Biochemist: The target is the flagellar protein FlgN from Bacillales.

Target sequence: MTQQSIKTILQQQIKLHKSLLELAKRKTAVIKENDIEQLNQLIKDEQKHIQAIGALETKRQQLQANEDFQSEKEELLQVIIELKSVNELNQDLLTQSMQLVSLNLDLLMPQPDSINYSKESEDDQPVRSMFDSQA

Starting binder: QPPSEEEARKEIKKIFKKFKKIRKKAKKAAKKAEKKGGKSASKYLKIIIKSLAILIEYMLYYLIYFALIGDDKEKQ

Structure prediction before any mutation:
């Protein structure tokens, strides 16, 4: 049975966050390419990293400090800041992708009755066939 | 420069609120795509929702770091 120090756990956290940062950077390219299958695999890999990070944090909380770990805290913070920046970009790109998909659906599957840009209650009306025949 | 704990909590709240709005819109768009027969579009929108949910889990890492800072300051 091996007892881990807080310093050792933070070194492992740094490694996991750096790996997660690399996944996040690959995710940017995958989103731009619209590669649905790679995006889904990246998401699964990210979830595994997050689970490992959570487990390490649980272990850290059970330990008492017996060494200085200020260097590890600073390094972990720098990785987290960069990771946040990349994930904010990915969130914006995913939001843009969602908007483009919604637009393409409207263009590729036109409404059967008429073009009504400012009135969006048609989805709430179950009797569309009555209005579709009048267009 | 790292944010203060108060600034971090505020930012987490803001991101969670933004995520709720985006998730709601994505769910509506996915339902609309299925009704129109756009299965590929619906599948992609569902993957987008999963990807956005991971952002909330990332914000847990801010909380981990701020717990580390709090522990040091209270013990010193």
């Amino acid at each position: 049975m091996t007892q881990q120090s807080i310093k050792t756990i933070l070194q492992q956290q740094i490694k996991l966050h750096k790996s997660l940062l690399e996944l996040a950077k690959r995710k940017t390219a995958v989103i731009k390419e619209n590669d649905i299958e790679q995006l889904n695999q990246l998401i699964k890999d990210e979830q595994k990293h997050i689970q490992a990070i959570g487990a390490l944090e649980t272990k850290r909380q059970q330990l008492q400090a017996n060494e200085d770990f200020q260097s590890e805290k600073e390094e972990l913070l720098q990785v987290i800041i960069e990771l946040k920046s990349v994930n904010e970009l990915n969130q914006d790109l995913l939001t843009q992708s969602m908007q483009l998909v919604s637009l393409n659906l409207d263009l590729l599957m036109p409404q059967p009755d008429s073009i009504n840009y400012s009135k969006e209650s048609e989805d709430d009306q179950p009797v569309r066939s009555m209005f579709d025949s009048q267009a | 420069q790292p944010p203060s704990e108060e600034e971090a909590r505020k930012e987490i709240k803001k991101i969670f609120k933004k995520f709720k709005k985006i998730r709601k819109k994505a769910k509506k768009a996915a339902k609309k795509a299925e009704k129109k027969g756009g299965k590929s579009a619906s599948k992609y929108l569902k993957i987008i929702i999963k990807s956005l949910a991971i952002l909330i889990e990332y914000m847990l890492y801010y909380l981990i770091y701020f717990a580390l800072i709090g522990d040091d300051k209270e013990k010193q």

Structural biologist: All structures and binding outcomes here come from computer prediction rather than measurement.

Biochemist: Tell me what I47F/S51V/I64L does to predicted affinity. In the binder, I47 touches target I36 and L39, S51 hydrogen-bonds to target K27 beside I43 and L94, and I64 meets target E57.

Structural biologist: It lowers it, and no reliable bound arrangement emerges. Valine cannot keep serine's hydrogen bond, and phenylalanine may crowd its neighbours, but neither effect is isolated.

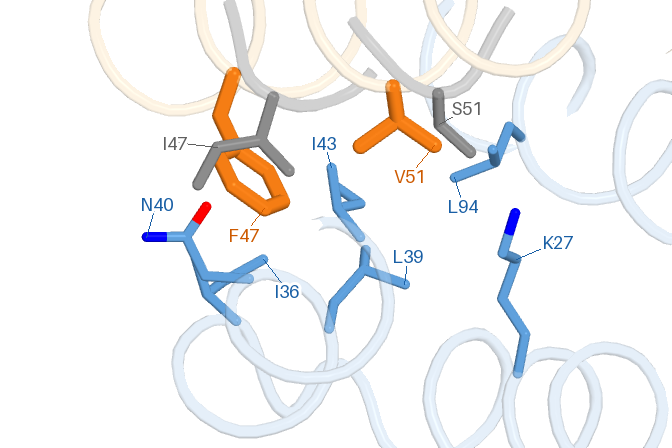
Binder mutations I47F/S51V near target K27, I36, L39 and I43, with old side chains gray, new ones orange and target residues blue. The close-ups each come from a single predicted structure, whose polar contacts are dashed; the discussion ignores those that don't recur across predictions.

Biochemist: Compare K18Y/D71A with the template, still the starting binder. K18 and D71 form salt bridges with target D92 and R60. Which is expected to bind more tightly?

Structural biologist: The template, by prediction. The variant has no convincing placement, perhaps because neither replacement can pair with a charge.

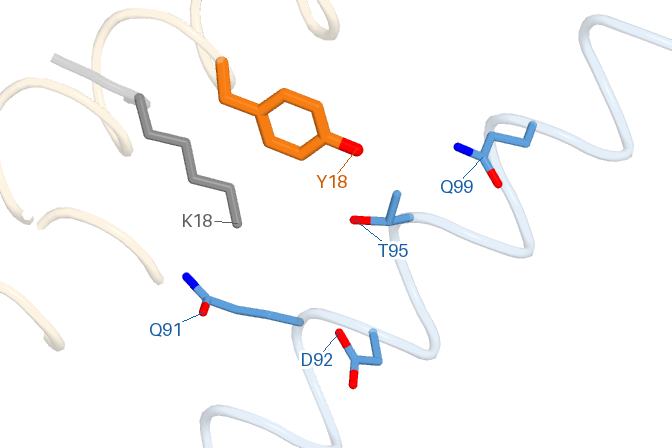
K18Y near target Q91, D92 and T95.

Biochemist: Say whether I47L/I54G/E57N raises predicted binding. Binder I47 touches target I36 and L39, I54 lies against I43, E46 and Q47, and E57 against I50.

Structural biologist: It doesn't; modelled binding is about flat, so the template stays. L47 contacts target I36, N40 and I43, while G54 and N57 only graze I50. Binder M59 now reaches target K84, which may offset the lost packing.

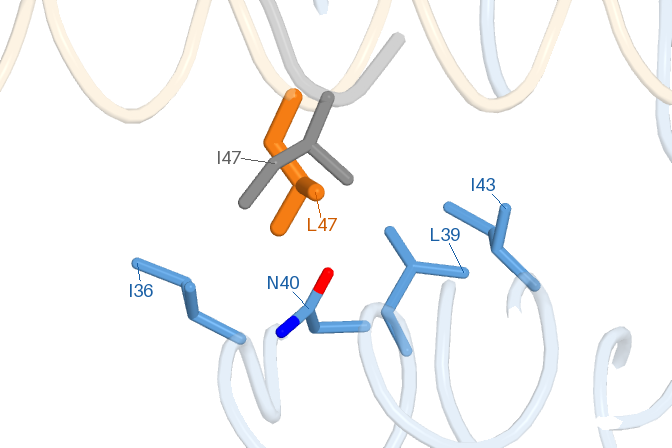
I47L near target I36, L39, N40 and I43.

Biochemist: What does E11L/K18F/K50E do to computed affinity? Binder E11 pairs with target K84 near the like-charged E88, K18 pairs with D92, and K50 rests on I43.

Structural biologist: Predicted affinity falls, and the binder's placement becomes uncertain. Two salt-bridging side chains disappear and a charge reverses. Both designs replacing K18 lose ground, which hints that its bridge matters, though neither changes it alone.

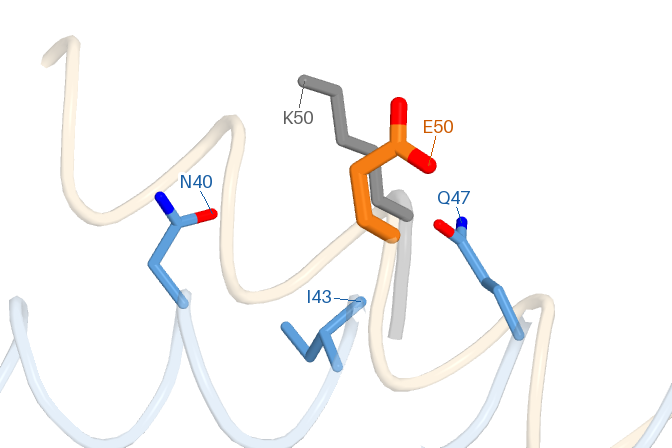
K50E near target N40, I43 and Q47.

Biochemist: Which is predicted to bind more tightly, the template, with its D71 salt bridge to target R60, or D71Q?

Structural biologist: Neither; their predictions look equivalent. Q71 hydrogen-bonds to target R60 and the backbone of L63, so a neutral polar group seems sufficient. The template stays.

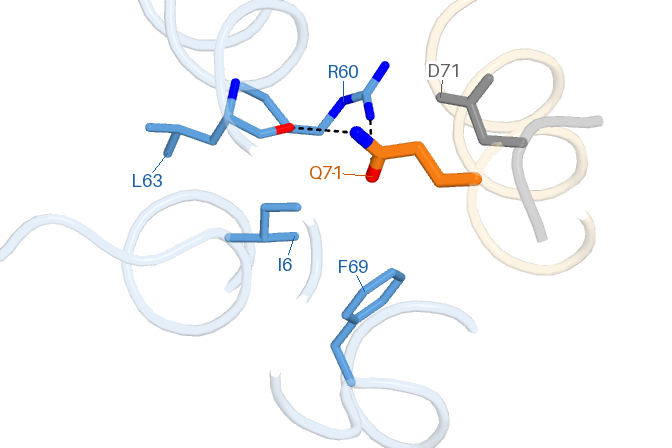
D71Q near target R60 and L63.

Biochemist: Does Y44L/Y62F/A67E raise modelled binding? Binder Y44 hydrogen-bonds to target N34 and touches I36, S97 and V101. Y62 contacts target I80 and K84, and A67 brushes R60.

Structural biologist: It doesn't; predicted binding is about level, and the template stands. L44 keeps only target I36, F62 touches H17 and I80, and E67 has no lasting partner. The binder shifts, and new contacts, including F19 with target Q91, may compensate.

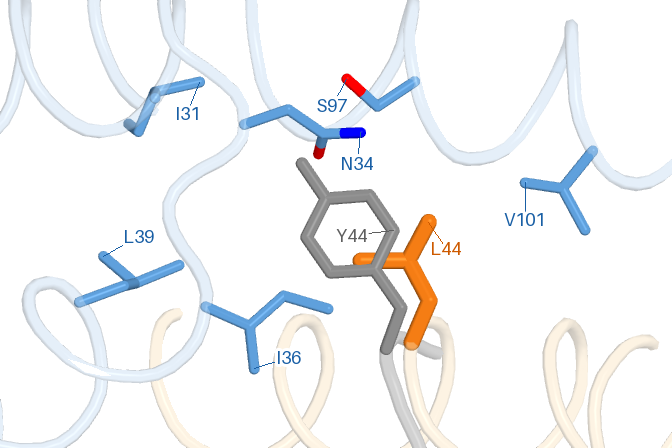
Y44L near target N34, I36, S97 and V101.

Biochemist: Tell me how K32R/I64R/Y65I affects computed affinity. Binder K32 pairs with target D106, I64 touches E57, and Y65 touches L77.

Structural biologist: It raises predicted affinity and becomes the template. R32 keeps the bridge and adds a hydrogen bond to target S102. I65 settles against target I80, while R64 finds no consistent partner. The extra bond or the compact hydrophobic fit could be responsible.

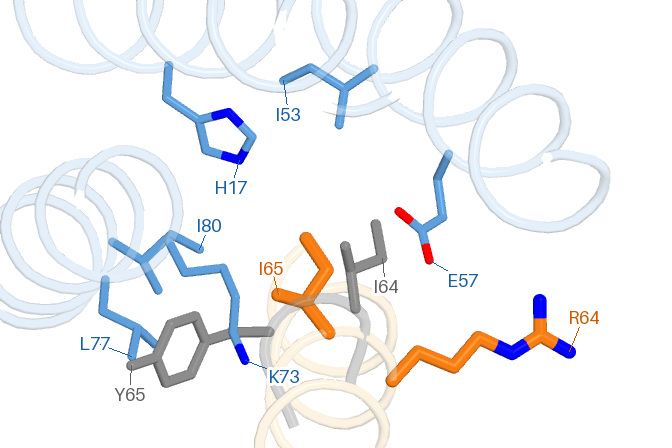
Y65I/I64R near target E57, L77 and I80.

Biochemist: Compare L45Q/E57K with that template. Binder L45 sits on target M98 and V101, and E57 on I50. Which is expected to be tighter?

Structural biologist: The template is predicted to be. Q45 keeps target M98 and hydrogen-bonds to its backbone and to S102, but loses V101. K57 makes no stable contact, and binder A33 leaves target L105. The new bonds probably don't repay the lost nonpolar packing.

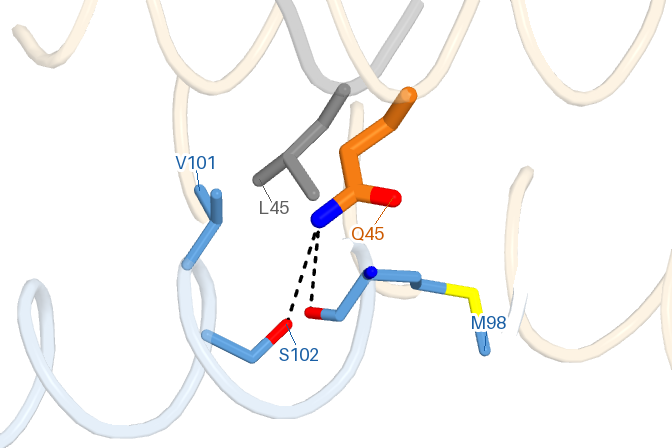
L45Q near target M98, V101 and S102.

Biochemist: Say whether K20R raises computed binding. Binder K20 has no regular contact with the target.

Structural biologist: It doesn't; the prediction barely moves. Arginine also lacks a steady partner and keeps the same charge, which likely explains it. K20 stays.

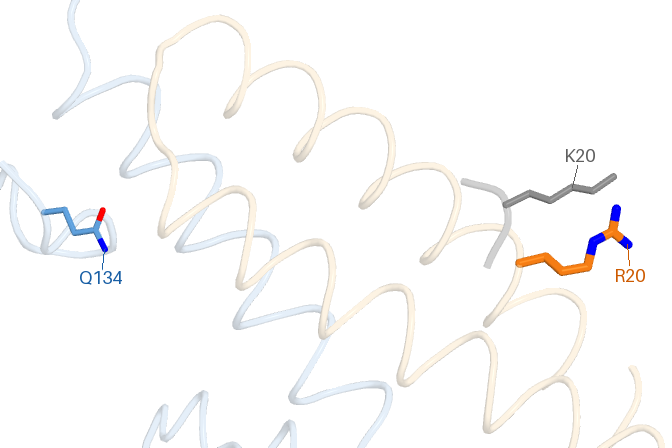
K20R with target Q134.

Biochemist: What does L68F do to modelled affinity? Binder L68, at the far end of the second helix, touches target R60.

Structural biologist: Predicted affinity rises, and F68 joins the template. It contacts target L10, R60, F69 and K73, and its backbone hydrogen-bonds to K73. The larger ring probably fills this partly hydrophobic pocket better than leucine.

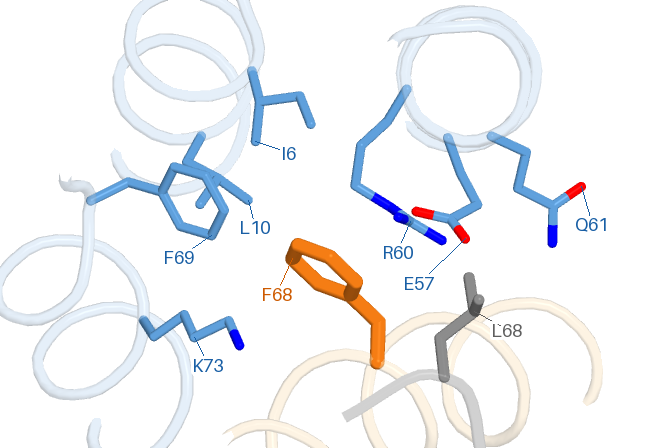
L68F near target L10, R60, F69 and K73.

Biochemist: Which is expected to bind more tightly, F19L/Y58L/K73T or the template? Binder F19 touches target Q91. Y58 hydrogen-bonds to target H17 and contacts L20, I50 and L83, while binder K73 has no steady partner.

Structural biologist: The variant, in the prediction, so all three carry forward. L19 keeps target Q91, L58 keeps I50 and L83, and T73 remains unengaged. Binder Y61 gains a hydrogen bond to target Q13. Smaller side chains may let the helix seat better, though the contacts give no clear explanation.

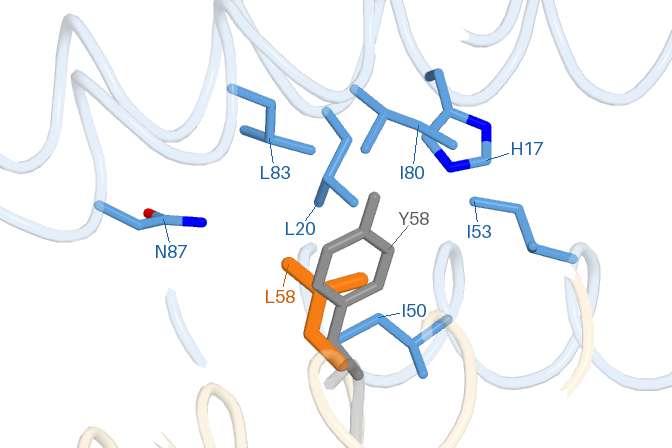
Y58L near target H17, L20, I50 and L83.

Biochemist: Does A8T/Y61I raise predicted binding? Binder A8 makes no lasting contact. Y61 has that bond to target Q13 and touches H17, I53 and E57.

Structural biologist: It does, as modelled, giving a new template. T8 reaches target I81 and K84, I61 lies against G54, and binder Y62 now hydrogen-bonds to target H17. Threonine may extend the first helix's grip, and isoleucine may make room for Y62; their shares can't be separated.

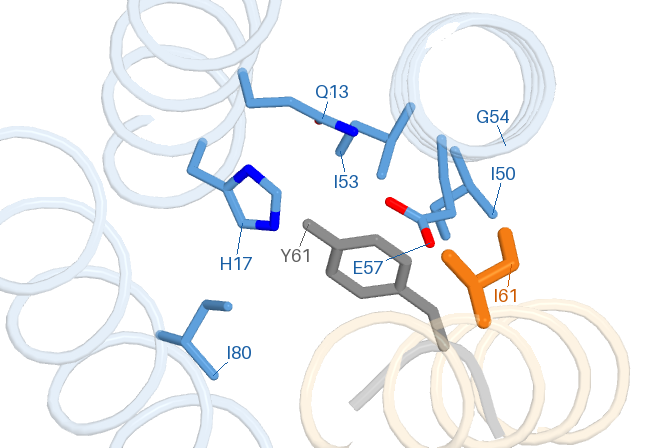
Y61I near target Q13, H17, G54 and E57.

Biochemist: Tell me what R64K does to computed affinity. Binder R64 now rests against target E57.

Structural biologist: It leaves it essentially unchanged in the prediction. Lysine touches the same glutamate, so either long, positive side chain seems to serve. R64 stays.

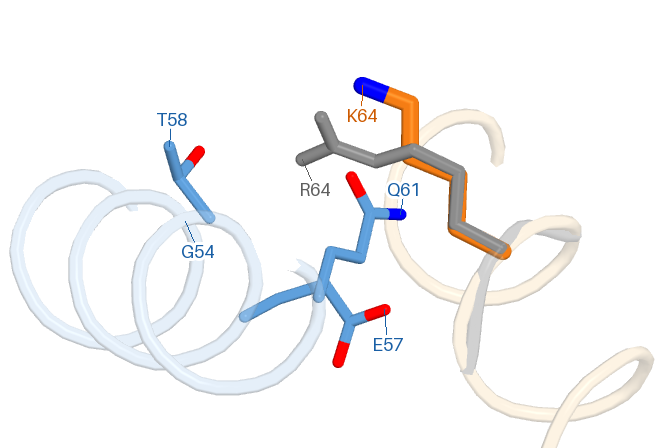
R64K near target E57 and Q61.

Biochemist: Compare Y44H/Y62R with the template. Binder Y44 contacts target I36, S97 and V101, while Y62 hydrogen-bonds to H17 and touches I80. Which is modelled as tighter?

Structural biologist: The prediction favors the template. H44 keeps target I36 and V101 and hydrogen-bonds to S97. R62 retains target I80 but trades H17 for K84, a like charge. Since the earlier leucine and phenylalanine were tolerated, polarity or charge here may be the problem.

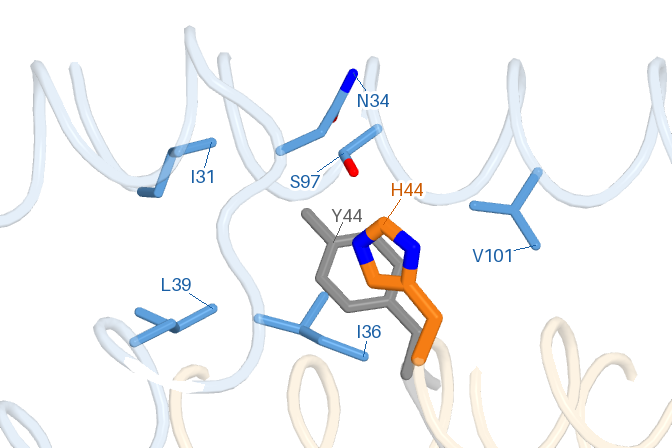
Y44H near target I36, S97 and V101.

Biochemist: Say whether A29V raises predicted binding. Binder A29 just grazes target S102.

Structural biologist: It doesn't; computed binding is about the same. V29 contacts target M98 and S102, but binder K36 loses its bridge to target D106, and Y44 leaves V101. Gains and losses may cancel, and A29 stays.

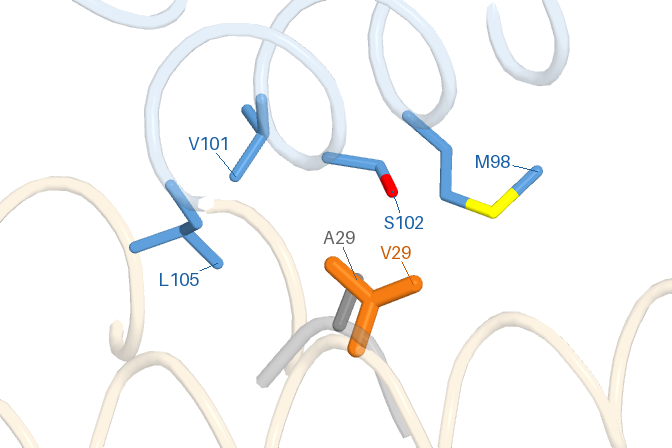
A29V near target M98 and S102.

Biochemist: What does I54A/G70Y do to modelled affinity? Binder I54 touches target I43, E46, Q47 and I50, while G70 has no steady contact.

Structural biologist: Predicted affinity hardly changes, so the template holds. A54 only skims its neighbours, while Y70 and binder I69 reach target L77. That may compensate, although the earlier glycine design also suggests that bulk at 54 is dispensable.

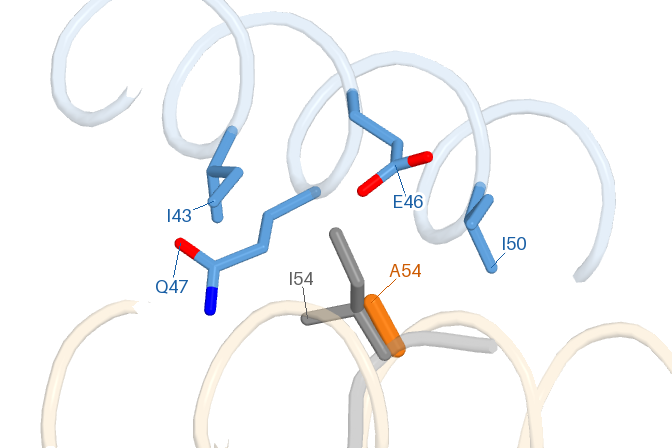
I54A near target I43, E46, Q47 and I50.

Biochemist: Which is predicted to bind more tightly, R23Q/L58I/F68Y or the template? Binder R23 lacks a steady partner, L58 touches target I50, and F68 sits among L10, R60, F69 and K73.

Structural biologist: The template is expected to. Q23 stays unengaged and I58 adds target L20, but Y68 loses L10 and the backbone bond to K73. Its hydroxyl may suit the pocket poorly, though branching at 58 could also contribute.

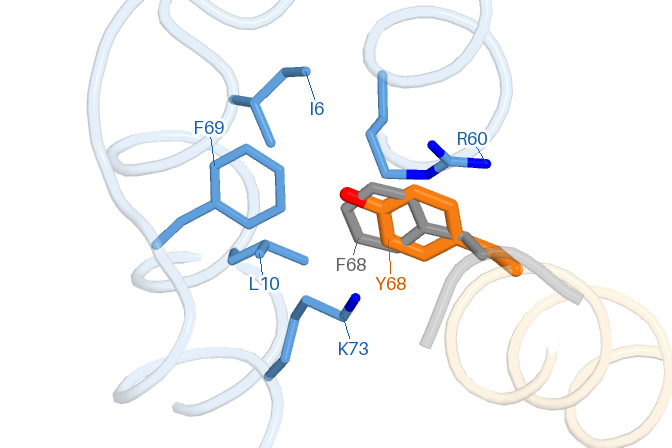
F68Y near target L10, R60, F69 and K73.

Biochemist: Which design is best overall?

Structural biologist: The one carrying A8T/F19L/K32R/Y58L/Y61I/I64R/Y65I/L68F/K73T. It is predicted to bind far better than the starting binder, with a confidently modelled interface.

Final sequence: QPPSEEETRKEIKKIFKKLKKIRKKAKKAAKRAEKKGGKSASKYLKIIIKSLAILIELMLIYLRIFAFIGDDTEKQ

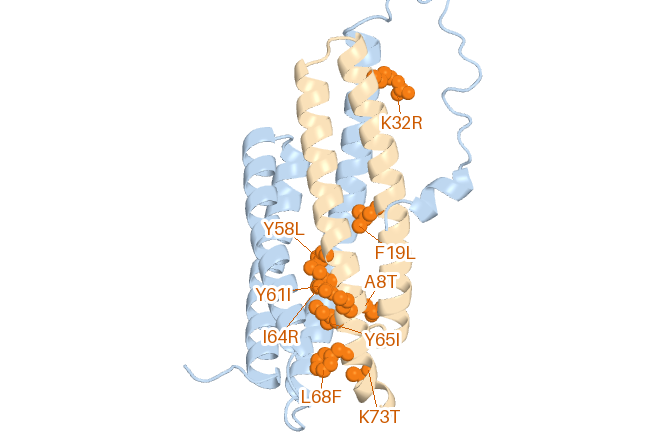
The final complex, with the target pale blue, the binder pale orange and side chains that differ from the start as orange spheres.

Biochemist: What does this target want from a binder?

Structural biologist: The predictions favor a largely hydrophobic face on the binder's second helix. Y44, L45 and I48 cover target I36, L94, M98 and V101. Aliphatic residues at binder 58, 61 and 65 accompany gains, with an aromatic at 62 against target H17 and I80. Phenylalanine at 68, beside target L10 and F69, is the only gain traced to a single mutation.

The favored designs also keep polar anchors: binder E11, K18, K36 and S51 with target K84, D92, D106 and K27. Binder positions 20, 54, 64 and 71 tolerate some change. The predictions argue against stripping salt bridges without a polar substitute, losing S51, or putting glutamine at 45, arginine at 62 or tyrosine at 68, though each warning rests on combined mutations.